Changing side chains on a minibinder for a YqcI/YcgG family protein

A phenylalanine sitting in a loop is the most distinctive residue of this site, on a YqcI/YcgG family protein from Alphaproteobacteria. The site also includes hydrophobic strand residues and helices bearing leucines and arginines. The binder is a 65-residue minibinder with three helices. All structures here are computed, as is every verdict on whether a change helps, hurts or preserves binding; nothing is measured.

Target sequence: MSVTKPVPGPVGAFGTFIRDRDFPCVGAKSALGKGQLTHVVLEDMRSGAEDRRLLRAFYAFVKRYREDRTLFTSFAVSWQGPTGLSERDFERLLWERLQALHELDRAEHDWDGRVESDPDSPHFSFSLGEEAFFVVGLHDGASRLARRFSYPTLVFNLHDQFEMLREAGRYQRLHDKIMARDEALQGEPNPMIAEHGEAPPARQYAGRRVSEDWSCPFTPVG

Starting binder: MKNLSNDREAILEVFGAMIETMEEYGAEGKLTFGEFFFEFQFVLQNSDTPEEAKELFKELIEKLR

Each step changes the parent sequence, meaning the best binder so far, and is compared with it.

The first step is N6→S, in a loop near the binder's N-terminus. The starting binder has no reliable pose, so N6 has no known partners. Here's what the change is predicted to do: it lowers affinity. The serine variant cannot be placed confidently either, which leaves no contacts to explain the result. N6 stays.

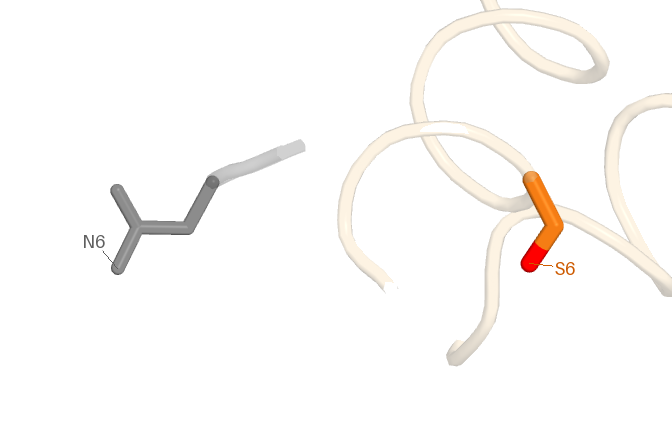
N6→S with the old binder laid onto the new pose, the old side chain gray and the new one orange; target residues would be blue, but none is close enough to draw. These views use one predicted model apiece and draw its polar contacts as dashes; the text follows the consensus of the predictions, so the two can differ.

Next is E39→Y in binder helix 2, where the glutamate likewise has no assignable contacts. In this variant, predicted recognition of the target is far better. A confident pose appears, with Y39 lying against target A146 and hydrogen bonding to its backbone. An aromatic ring with a neutral hydroxyl probably suits this patch better than a carboxylate, which is costly to bury. The variant becomes the parent sequence.

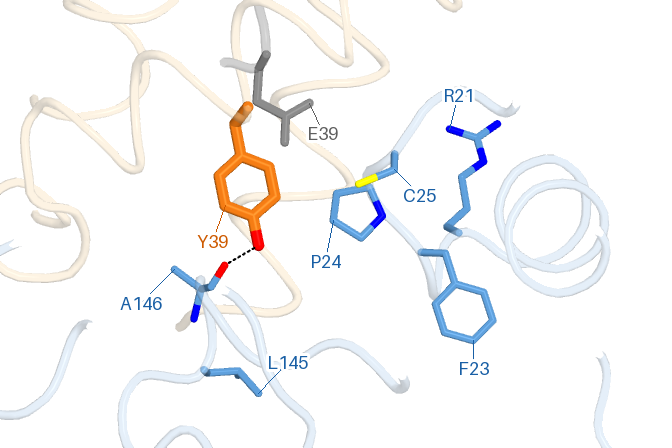
E39→Y with target R21, F23, P24, C25, L145 and A146.

L64→F, in binder helix 3, replaces a leucine resting on target L145 and A146. The computed call on binding is neutral. The phenylalanine keeps both partners and binder K63 reaches L145, but Y39 loses its packing and hydrogen bond at A146, and binder R8 leaves target M164. Gains and losses may cancel, and that hydrogen bond is evidently not indispensable. L64 is kept.

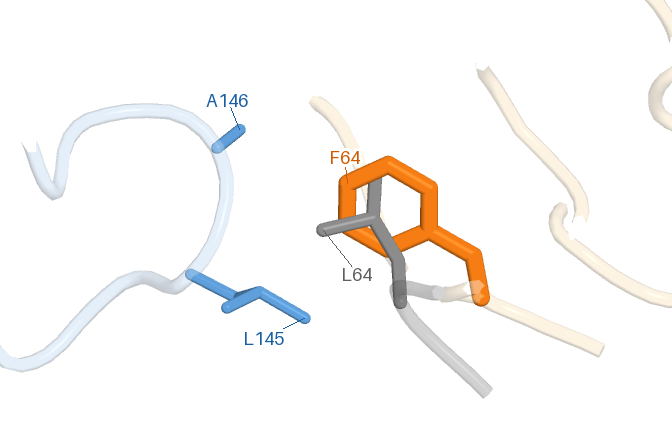
L64→F beside target L145 and A146.

Back in helix 2, F38→M alters a residue touching the target's strand residues L138 and V155. The predicted annotation is affinity-enhancing. Methionine holds both contacts and adds target V136, although binder K63 gives up a hydrogen bond to the backbone of target D20. A flexible chain plausibly fits these branched side chains better than a rigid ring. M38 joins Y39 in the parent sequence.

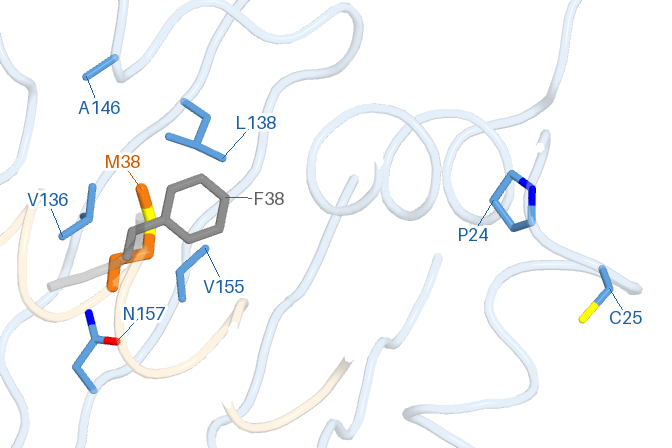
F38→M among target V136, L138, A146, V155 and N157.

G29→K puts a long side chain on a binder loop where glycine only grazes target R181. As modeled, it appears to leave binding essentially unaffected. The lysine forms a salt bridge with target E183, while binder Q45 loses a hydrogen bond to the backbone of target Q36. Ion pairs on flexible loops often earn little because water competes for both charges, which may apply here. G29 remains.

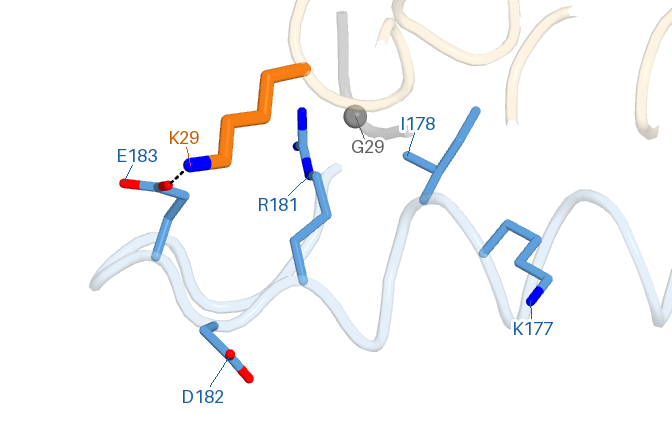
G29→K near target K177, I178, R181, D182 and E183.

E52→Q removes the charge from a helix 3 residue that forms a salt bridge with target R21. The model's output is roughly unaltered binding. Glutamine finds no lasting partner, and binder L12 and L64 lose contact with target A168 and A146, respectively. The salt bridge seems to contribute little, but with no gain, the parent sequence keeps E52.

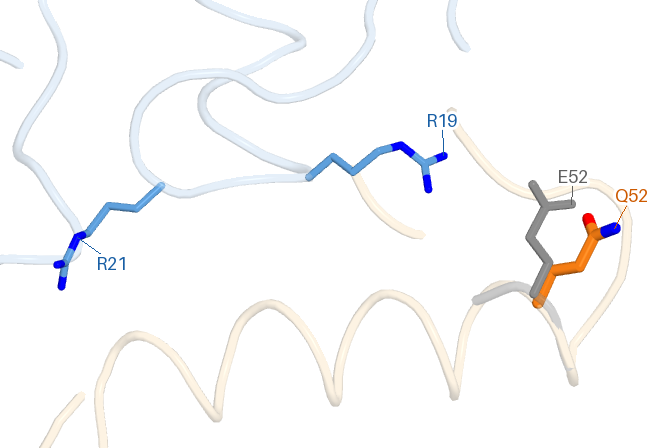
E52→Q with target R19 and R21.

Q41→T and N46→F come together in helix 2. Q41 touches target F72, the loop phenylalanine, and hydrogen bonds to target Q161 and the T73 backbone, while N46 lies against target I18 and R19. Here's what the pair is predicted to do: it raises affinity. T41 simply packs against T73, and F46 keeps the asparagine's partners while adding target L32 and L37. Binder T32 also gains target I193, and binder F33 gains H175 and A194. Added nonpolar contact may outweigh the lost hydrogen bonds, though neither change can be credited alone. Both are carried forward.

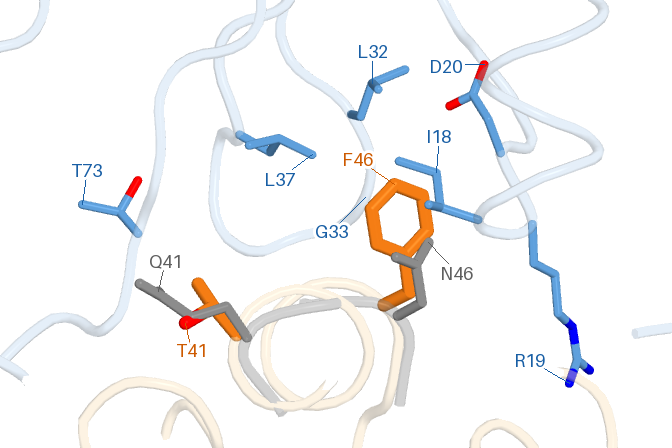
Q41→T and N46→F with target I18, R19, L32, L37 and T73.

Another helix 2 pair is F40→L with Q45→H. F40 contacts target F72 and L165, and Q45 contacts target L37 and T73. In this variant, predicted recognition is about the same. L40 retains only F72. H45 touches target Q36 and L37 and hydrogen bonds to the L37 backbone, while binder F46 loses L37. Either both changes are mild or one offsets the other, and neither is adopted.

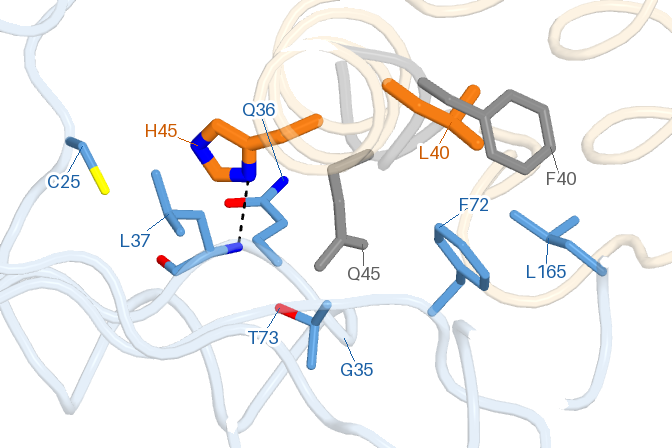
F40→L and Q45→H with target Q36, L37, F72, T73 and L165.

E35→V replaces a helix 2 glutamate that touches target A146 and forms salt bridges with target R144 and R147. The computed call is strongly unfavorable. The binder no longer has a confident pose. Valine cannot pair with the arginines and is a poorer helix former, so the glutamate likely helps fix the binder's position. E35 stays.

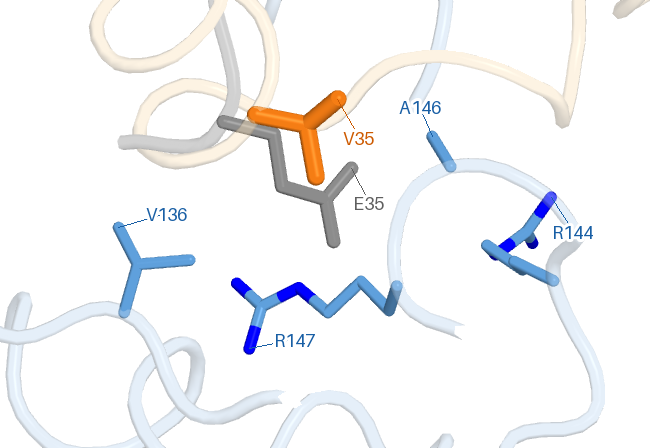
E35→V with target V136, R144, A146 and R147.

L64→Y returns to the leucine on target L145 and A146. The predicted annotation is affinity-neutral. Tyrosine packs against L145 and hydrogen bonds to the A146 backbone. Binder F46 and K63 gain contacts, while binder T32, F33 and T41 lose some. As with phenylalanine, there appears to be room for a ring but no net reward, so L64 remains.

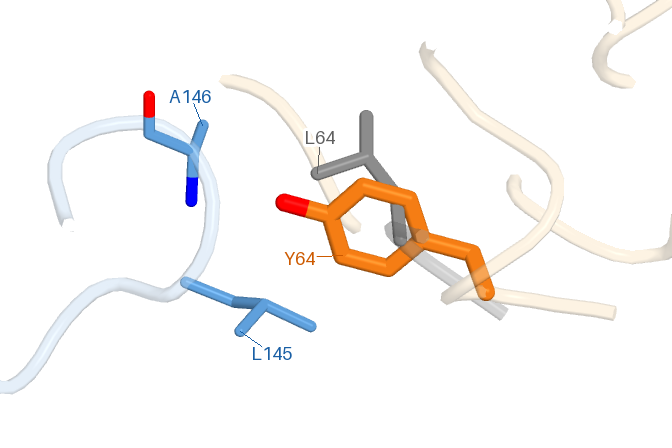
L64→Y beside target L145 and A146.

F40→V, made alone, shrinks the residue that meets target F72 and L165. As modeled, it appears to impair binding. Valine makes no stable target contact, and binder T32 and F33 let go of target I193 and A194. The earlier leucine still reached F72, so reach may be what matters, although that variant also carried Q45→H. F40 is retained.

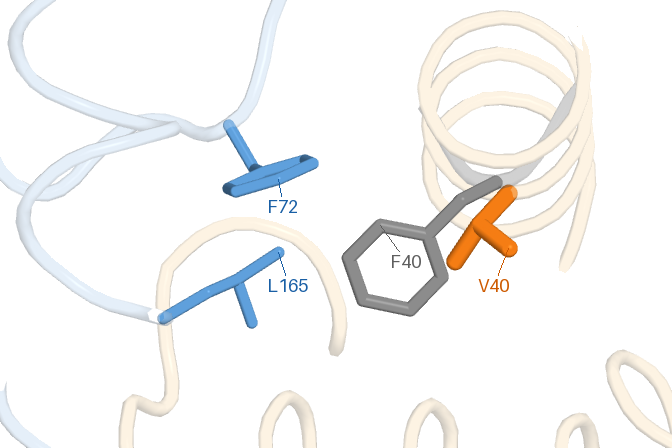
F40→V with target F72 and L165.

L44→F in helix 2 is combined with L64→G in helix 3. L44 rests on target F72, and L64 on target L145 and A146. The model's output is greatly impaired binding. F44 still touches F72 and its backbone hydrogen bonds to target K34, while G64 only brushes target L145 and R148. Binder S5 loses its backbone hydrogen bond with F72, and binder E23 its salt bridge with target K177. Crowding near F72, lost packing at position 64 or a glycine-weakened helix could each be responsible. Both changes are dropped.

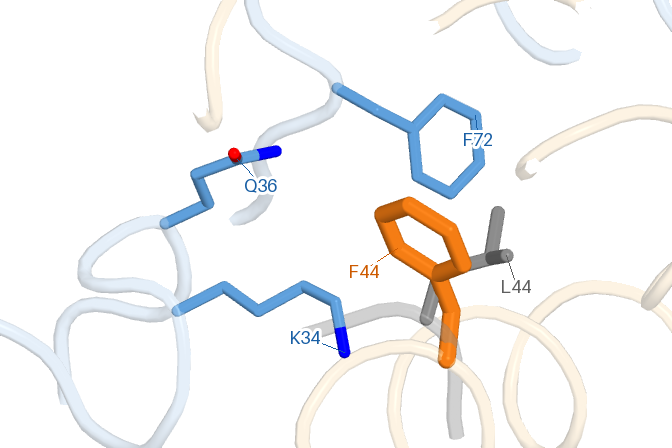
L44→F with target K34, Q36 and F72.

L56→N makes a helix 3 residue polar where it leans on target R19. Here's what it is predicted to do: it keeps affinity about unchanged. Asparagine has no persistent partner, while binder F33 and F46 pick up target M179 and A31. The leucine's contact is probably peripheral. The parent sequence keeps L56.

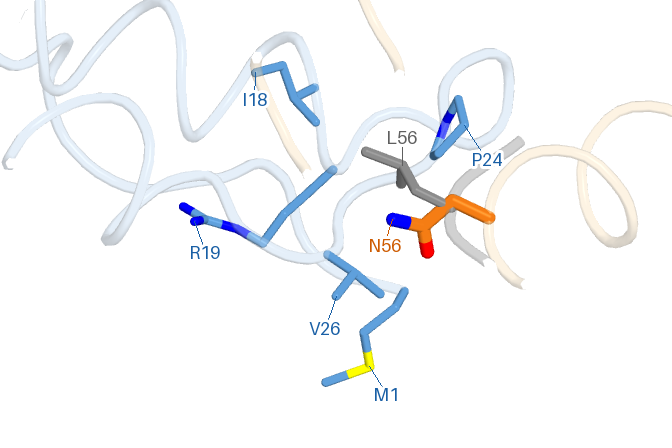
L56→N near target I18, R19, P24 and V26.

F15→W enlarges a helix 1 residue that contacts target L165, R170, Y171 and L174. In this variant, predicted recognition is intact. Tryptophan loses Y171 but hydrogen bonds to the R170 backbone. Binder F33 trades target H175 and I178 for F162, and binder T32 leaves target I193. The interface seems to accommodate the larger ring without profiting from it, and F15 stays.

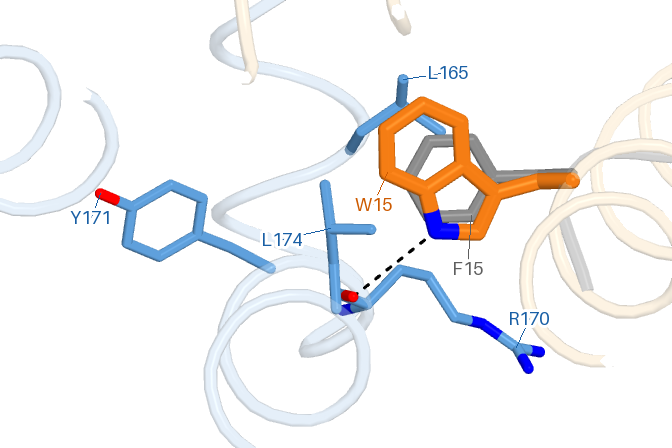
F15→W against target L165, R170, Y171 and L174.

I11→L swaps isomers at a helix 1 position touching target F72. The computed call is unfavorable. Leucine still meets F72, but the pose shifts. Binder S5 loses its backbone hydrogen bond with F72, binder N6 leaves target L71, and binder F15 and F33 change partners. Isoleucine's particular branching may help seat the binder against this loop, so I11 is kept.

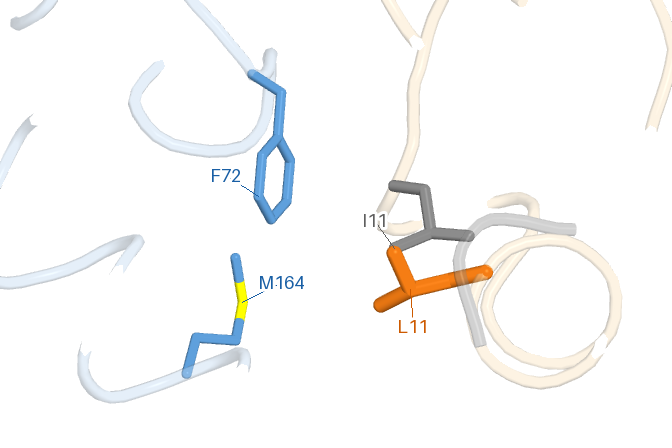
I11→L with target F72 and M164.

F37→G removes a helix 2 ring surrounded by target F72, F134, N157, Q161, F162 and L165. The predicted annotation is affinity-reducing. Glycine makes only glancing contact with F162 and L165, and binder T32 and F33 lose their hold on the target loop from I193 to E195. The likely cost is an empty pocket, perhaps with a less stable helix. F37 remains.

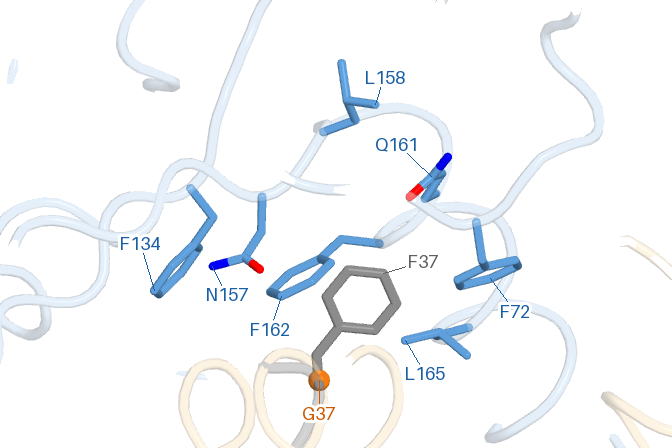
F37→G amid target F72, F134, N157, Q161, F162 and L165.

T32→S trims a methyl group from a binder loop residue touching target I193. As modeled, it appears to leave binding much as it was. Serine only skims its neighbors, including target R144 and R147. Binder F33 exchanges target A194 and E195 for N190, and binder R8 and T41 gain target M164 and F72. The I193 contact looks dispensable, but serine offers no advantage and is not adopted.

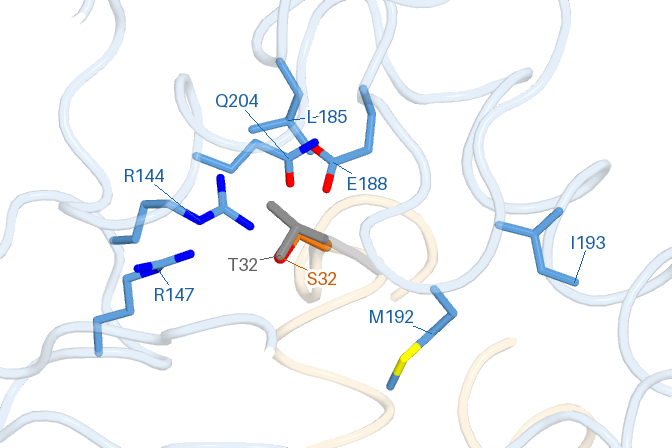
T32→S near target R144, R147, L185, E188, I193 and Q204.

F15→V shrinks the helix 1 ring lying on target L165, R170, Y171 and L174. The model's output is essentially unaltered binding. Valine keeps only L165. Binder N6 gains a hydrogen bond to target T70 and binder F33 gains F162 and R166, while binder S5 loses its bond to F72. Together with the tryptophan result, this suggests that size matters little here, which the ring's broad contacts would not lead you to expect. F15 stays.

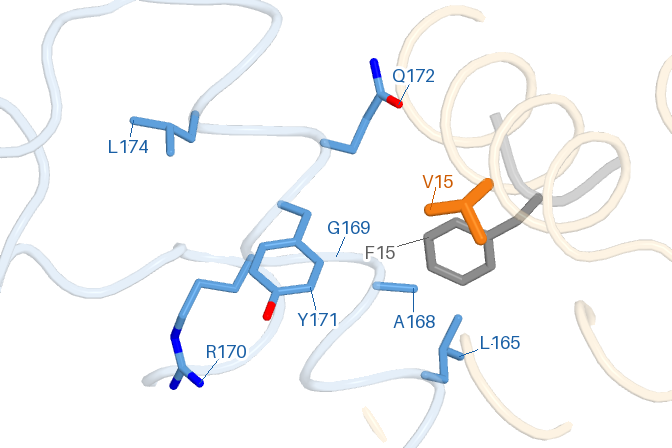
F15→V with target L165, R170, Y171 and L174.

The best design overall carries F38→M, E39→Y, Q41→T and N46→F, all in helix 2. It has a confident modeled interface and is predicted to bind far better than the start.

Final binder: MKNLSNDREAILEVFGAMIETMEEYGAEGKLTFGEFFMYFTFVLQFSDTPEEAKELFKELIEKLR

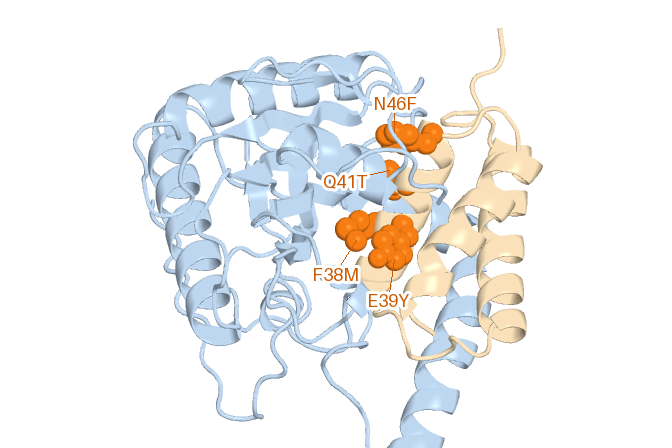
The final complex, with the target pale blue, the binder pale orange and the side chains that differ from the start as orange spheres.

The predictions favor a binder whose second helix carries the interface. They favor glutamate at binder position 35 for target R144 and R147, a large ring at 37 for the pocket lined by target F134, F162 and L165, methionine at 38 for the strand residues, and tyrosine over glutamate at 39 beside target A146. Threonine at 41 and phenylalanine at 46 are favored as a pair. Around target F72, they favor isoleucine at binder position 11 and a hydrophobic side chain at 40 long enough to reach the ring.

Binder positions 15, 29, 32, 52 and 56 tolerate the changes tried, and 64 accepts aromatic rings, all without predicted gain. The predictions argue against valine at 35 or 40, glycine at 37, leucine at 11, and phenylalanine at 44 combined with glycine at 64. Serine at 6 is also disfavored, though only in a binder that had no reliable pose.